Q: What is the target?

A: It is the protein component of ribonuclease P, the enzyme that trims precursor tRNAs.

Q: Here is the target: MSFRFSKAVRVRRSAEFTIAIRRGACAADGTLVLFAVPSHPEAAARIGITIPKKTGNAVVRNRWKRLIRESFRTQVDRIPKGYDYIVRPKKNAAPNGAAIMRSIPKLATRAVAKG

And here is the starting nanobody: EVQLLESGGGEVQPGGSLRLSCAASGFTISDYFMSWYRQAPGKQREWVSTIYERDYTSYAESVKGRFTISRDNAKNTLYLQMSSLRAEDTAVYYCAAIDPFRGFGRVKNEALYKYWGQGTLVTVKP

Where do they meet?

A: The target's site includes a helix bearing Arg22 and Arg23, a strand ending at Pro38, and the loop through Ser39 and His40. All structures are computed, and each substitution's effect is inferred from them rather than measured. Numbering is sequential along each chain, not by antibody convention.

Q: Binder Phe101, in CDR3, rests against target Arg23, Gly24, Ala25, Pro38 and Gly115. Would Phe101Gln be worth keeping?

A: No, predicted binding falls sharply. No reliable pose emerges, suggesting that a polar amide cannot replace the ring here.

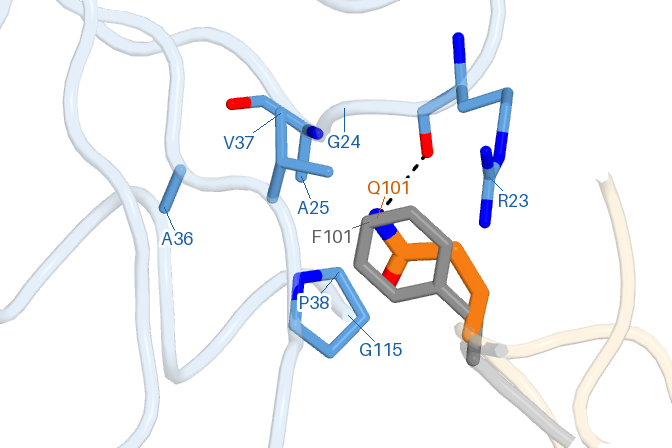
Phe101Gln, with the old side chain gray, the new one orange, and target residues including Ala25 and Pro38 blue. Here and below, any dashes link polar atoms that lie close in one sampled model; the description keeps to bonds found in a majority of the models.

Q: Does Phe101Glu, replacing the same ring, outperform the incumbent, our best design so far?

A: It is predicted to do far worse. Its placement is also uncertain; burying a charge on this patch is probably costly.

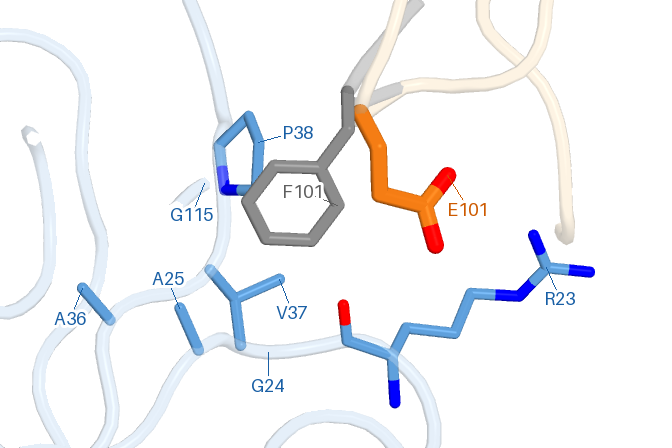
Phe101Glu beside target Arg23, Ala25 and Pro38.

Q: Binder Tyr56, in CDR2, touches target His40 and Ala43. Might Tyr56Met bind more poorly?

A: No, similar binding is expected, so the incumbent stays. Methionine reaches the same residues, suggesting that a ring is optional.

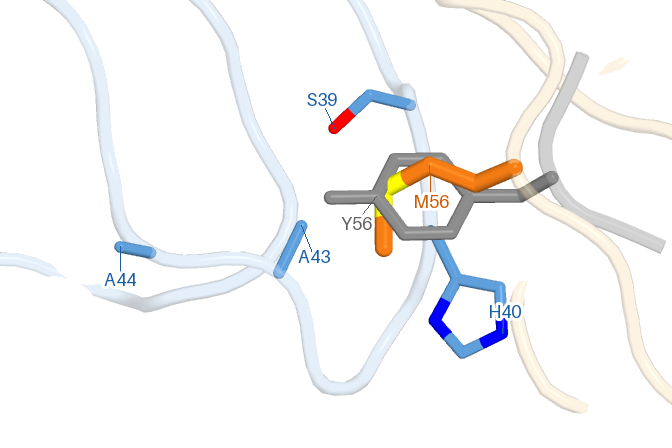
Tyr56Met beside target His40 and Ala43.

Q: Binder Tyr32, in CDR1, has no consistent target contact. Should I expect Tyr32Pro to boost binding?

A: No, expect a steep decline. The candidate has no dependable pose. Lost contacts don't explain this, but proline may distort the loop.

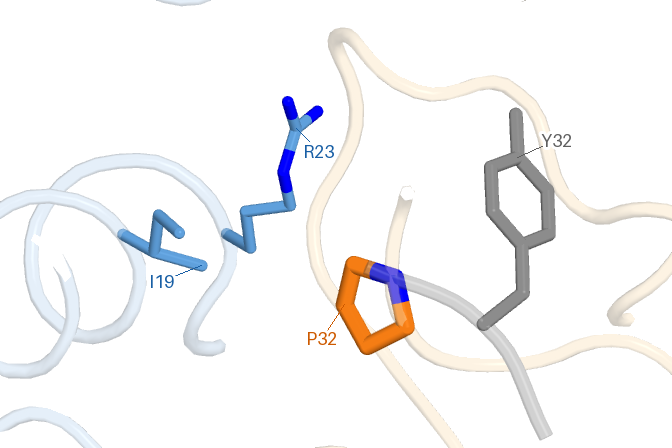
Tyr32Pro with target Ile19 and Arg23.

Q: Binder Phe33, also in CDR1, lies against target Pro38 and Ser39. Your call on Phe33Lys: keep, cut or indifferent?

A: Cut; modelled binding is much worse. No clear arrangement emerges, perhaps because flexible, charged lysine covers the proline poorly.

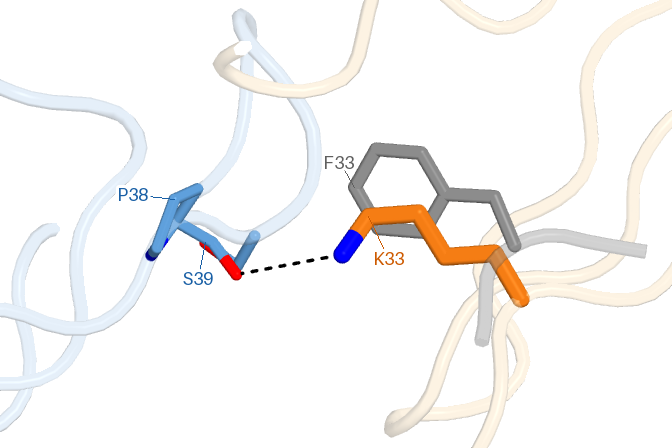
Phe33Lys beside target Pro38 and Ser39.

Q: Back at binder Tyr56, against target His40 and Ala43, is Tyr56Asn worth adopting?

A: No, predicted binding declines. The pose becomes uncertain. Since methionine is tolerated, asparagine is probably too short or too polar.

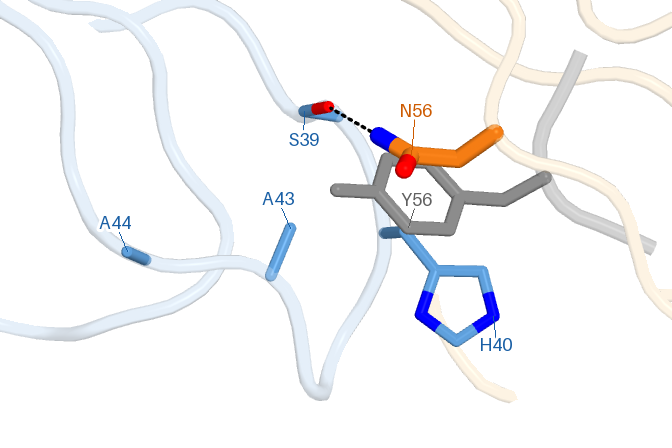
Tyr56Asn beside target His40 and Ala43.

Q: Binder Asp31, in CDR1, forms a salt bridge with target Arg22. Does Asp31Tyr beat the incumbent?

A: Yes, it is predicted to bind better and becomes the incumbent. Tyrosine lies against target Ile19 and Arg23, and that packing apparently outweighs the lost charge pair.

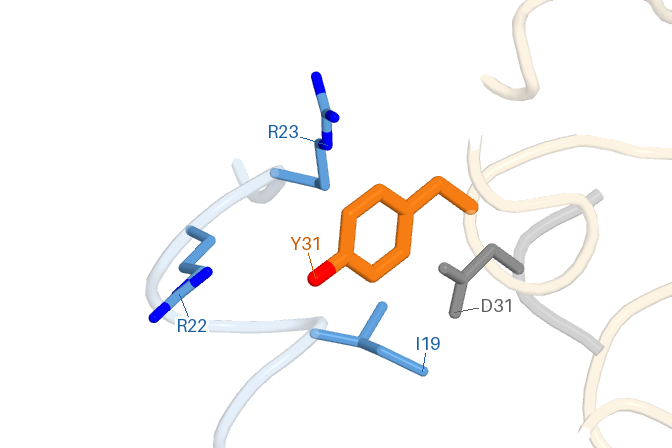
Asp31Tyr beside target Ile19, Arg22 and Arg23.

Q: Binder Phe104, in CDR3, nestles among target Pro38, His40, Pro41, Gly82 and Tyr83. Might Phe104Tyr weaken binding?

A: Yes, poorer binding is expected. Tyrosine keeps those contacts and adds a hydrogen bond to target Lys81's backbone. Elsewhere, packing increases, but binder Glu53 approaches target Glu16. That repulsion, or the cost of burying a hydroxyl, may outweigh the gains.

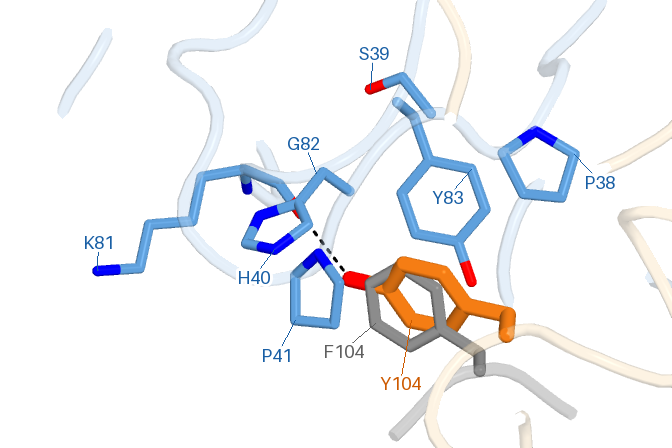
Phe104Tyr among target Pro38, His40, Lys81 and Tyr83.

Q: Binder Thr28, in CDR1, makes no lasting target contact. Should I expect a boost from Thr28Trp?

A: No, expect little change, so threonine stays. Some contacts shift elsewhere, but tryptophan also finds no steady partner, probably because it lies outside the interface.

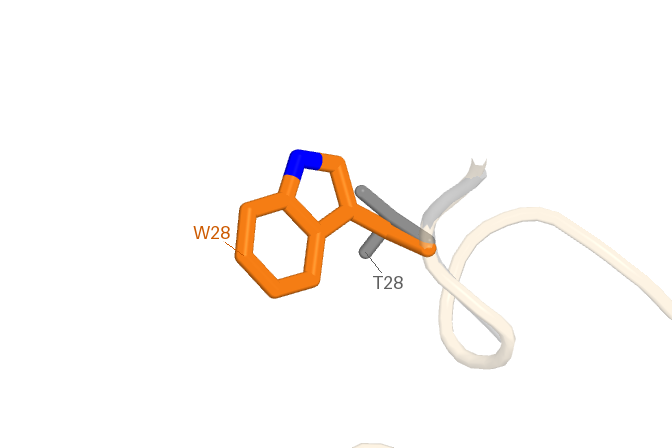
Thr28Trp, with the old binder overlaid on the new pose and no target residue near enough to draw.

Q: Binder Arg54, in CDR2, sits against target Arg46 despite their like charges. It also forms a salt bridge with target Asp84 and hydrogen bonds to Ser39 and the Ala44 backbone. Keep or cut Arg54Tyr?

A: Cut; computed binding worsens greatly. No convincing pose remains, likely because tyrosine cannot reproduce arginine's polar network.

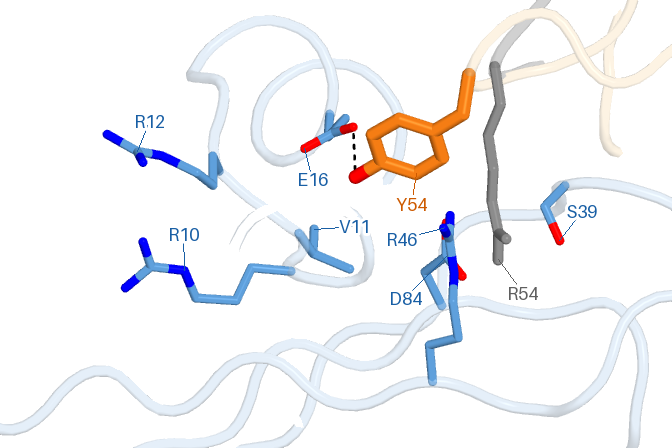
Arg54Tyr with target Ser39, Arg46 and Asp84.

Q: Would Tyr56Phe, in the binder's contact with target His40 and Ala43, be worth keeping?

A: Not especially; predicted binding barely changes, and tyrosine stays. Phenylalanine preserves the packing, so the hydroxyl seems dispensable, although binder Arg54 loses its hydrogen bonds to target Ser39 and Ala44.

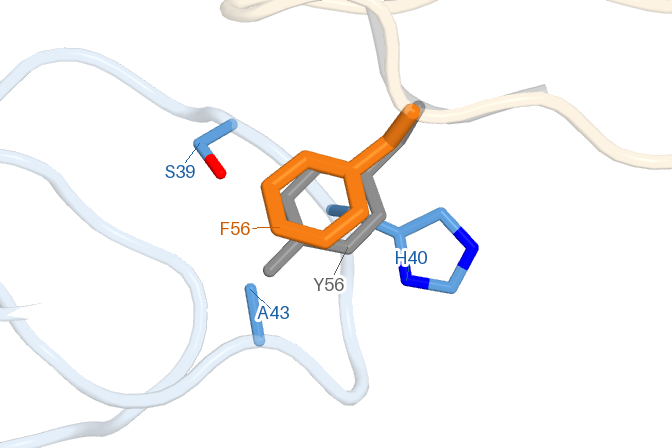
Tyr56Phe beside target Ser39, His40 and Ala43.

Q: Phe104Ala replaces the binder ring set among target Pro38, His40, Pro41, Gly82 and Tyr83. Does it outperform the incumbent?

A: No, it is predicted to fall far short. It cannot be placed reliably, presumably because a methyl group leaves that space unfilled.

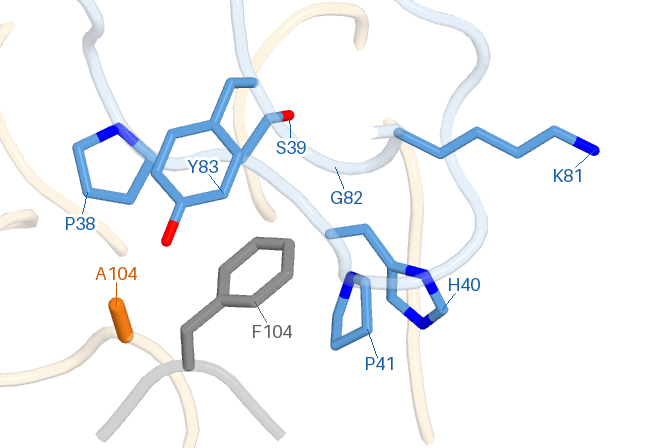
Phe104Ala among target Pro38, His40, Pro41 and Tyr83.

Q: Binder Pro100, in CDR3, touches target Pro38. Might Pro100Tyr bind more poorly?

A: Yes, much poorer binding is expected. The pose is unresolved; tyrosine may crowd the interface, or the loop may need proline's rigidity.

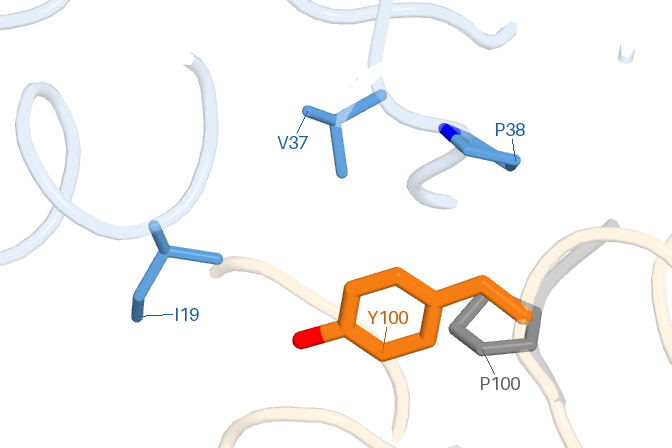
Pro100Tyr with target Ile19, Val37 and Pro38.

Q: Binder Glu53, in CDR2, rests on target Ser39. Should I expect Glu53Met to help?

A: Yes, a boost is predicted, and it joins Asp31Tyr in the incumbent. Methionine still touches Ser39, so contacts alone don't explain the gain. A neutral side chain may be easier to bury here.

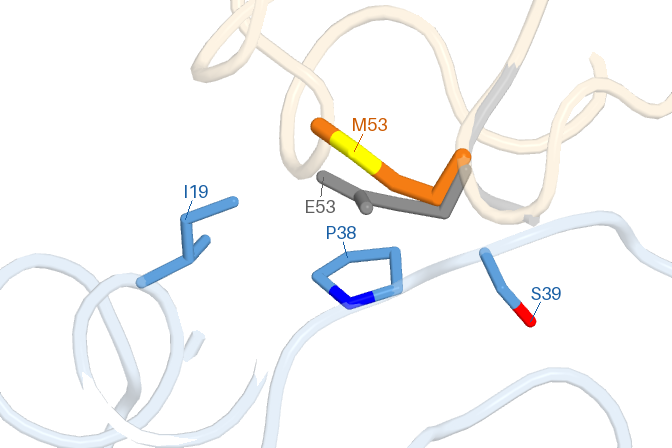
Glu53Met with target Ile19, Pro38 and Ser39.

Q: Binder Ser58, in CDR2, has no regular partner on the target. What is your call on Ser58Asp?

A: Keep; modelled binding improves, making this candidate the incumbent. Aspartate forms a hydrogen bond with target His40, plausibly because its carboxylate reaches farther than serine's hydroxyl.

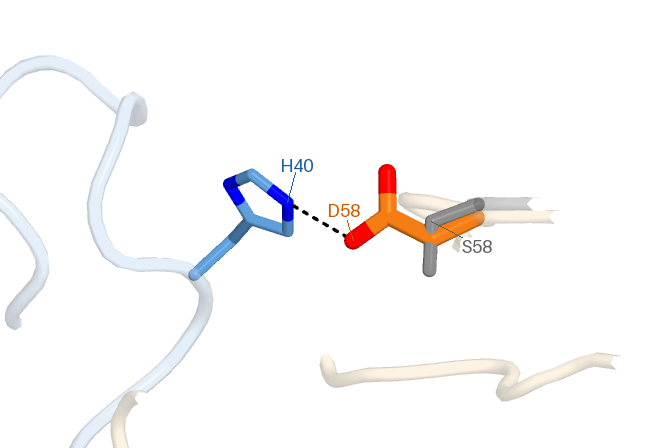
Ser58Asp beside target His40.

Q: Binder Tyr31 lies against target Ile19 and Arg23, and now also hydrogen-bonds to Arg22. Is Tyr31Arg worth adopting?

A: No, predicted binding declines. Arginine makes only a hydrogen bond from its backbone to target Arg23. Binder Asp58 gains packing against target His40, while binder Arg54 loses a hydrogen bond to target Tyr83's backbone. The helix seems to prefer an aromatic ring to either charge.

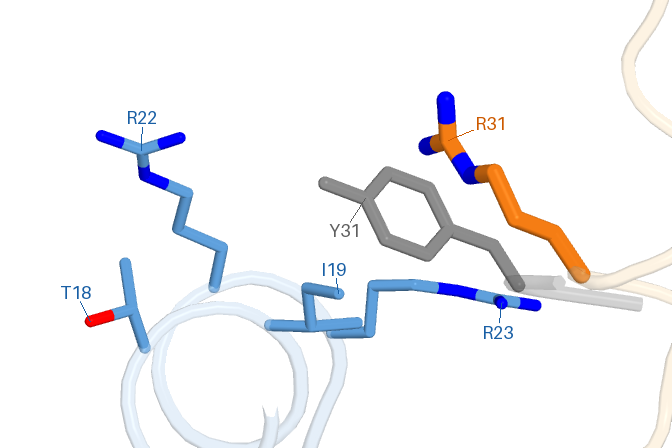
Tyr31Arg beside target Ile19, Arg22 and Arg23.

Q: Which design comes out best?

A: Asp31Tyr+Glu53Met+Ser58Asp is predicted to bind far better than the start, though confidence in its interface is only moderate. Its sequence is: EVQLLESGGGEVQPGGSLRLSCAASGFTISYYFMSWYRQAPGKQREWVSTIYMRDYTDYAESVKGRFTISRDNAKNTLYLQMSSLRAEDTAVYYCAAIDPFRGFGRVKNEALYKYWGQGTLVTVKP

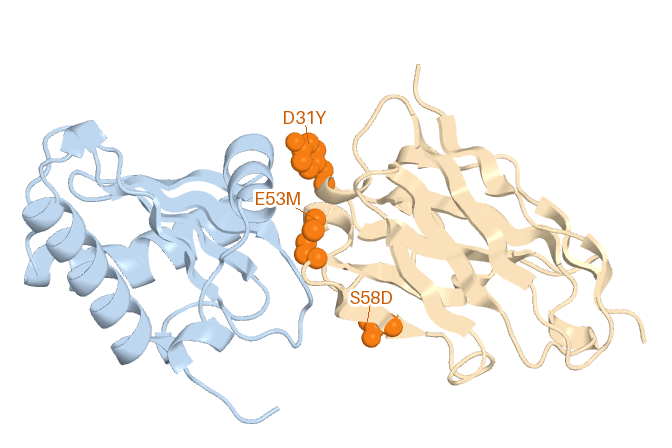
The final complex, with the target pale blue, the binder pale orange and the Asp31Tyr+Glu53Met+Ser58Asp side chains as orange spheres.

Q: What does this target want from a binder?

A: The predictions favor a nonpolar core around target Pro38, built from binder Phe33, Pro100, Phe101 and Phe104. Around it, they favor binder Tyr31 against the helix, neutral Met53, Arg54 paired with target Asp84, and Asp58 bonded to target His40. Binder position 56 accepts sizeable, largely nonpolar side chains: tyrosine, phenylalanine or methionine.

On the binder, they argue against polar or charged replacements for the core rings, shrinking Phe104 or even adding a hydroxyl to it, and tyrosine at 54 or 100. Proline at 32, asparagine at 56, and aspartate or arginine at 31 are also disfavored.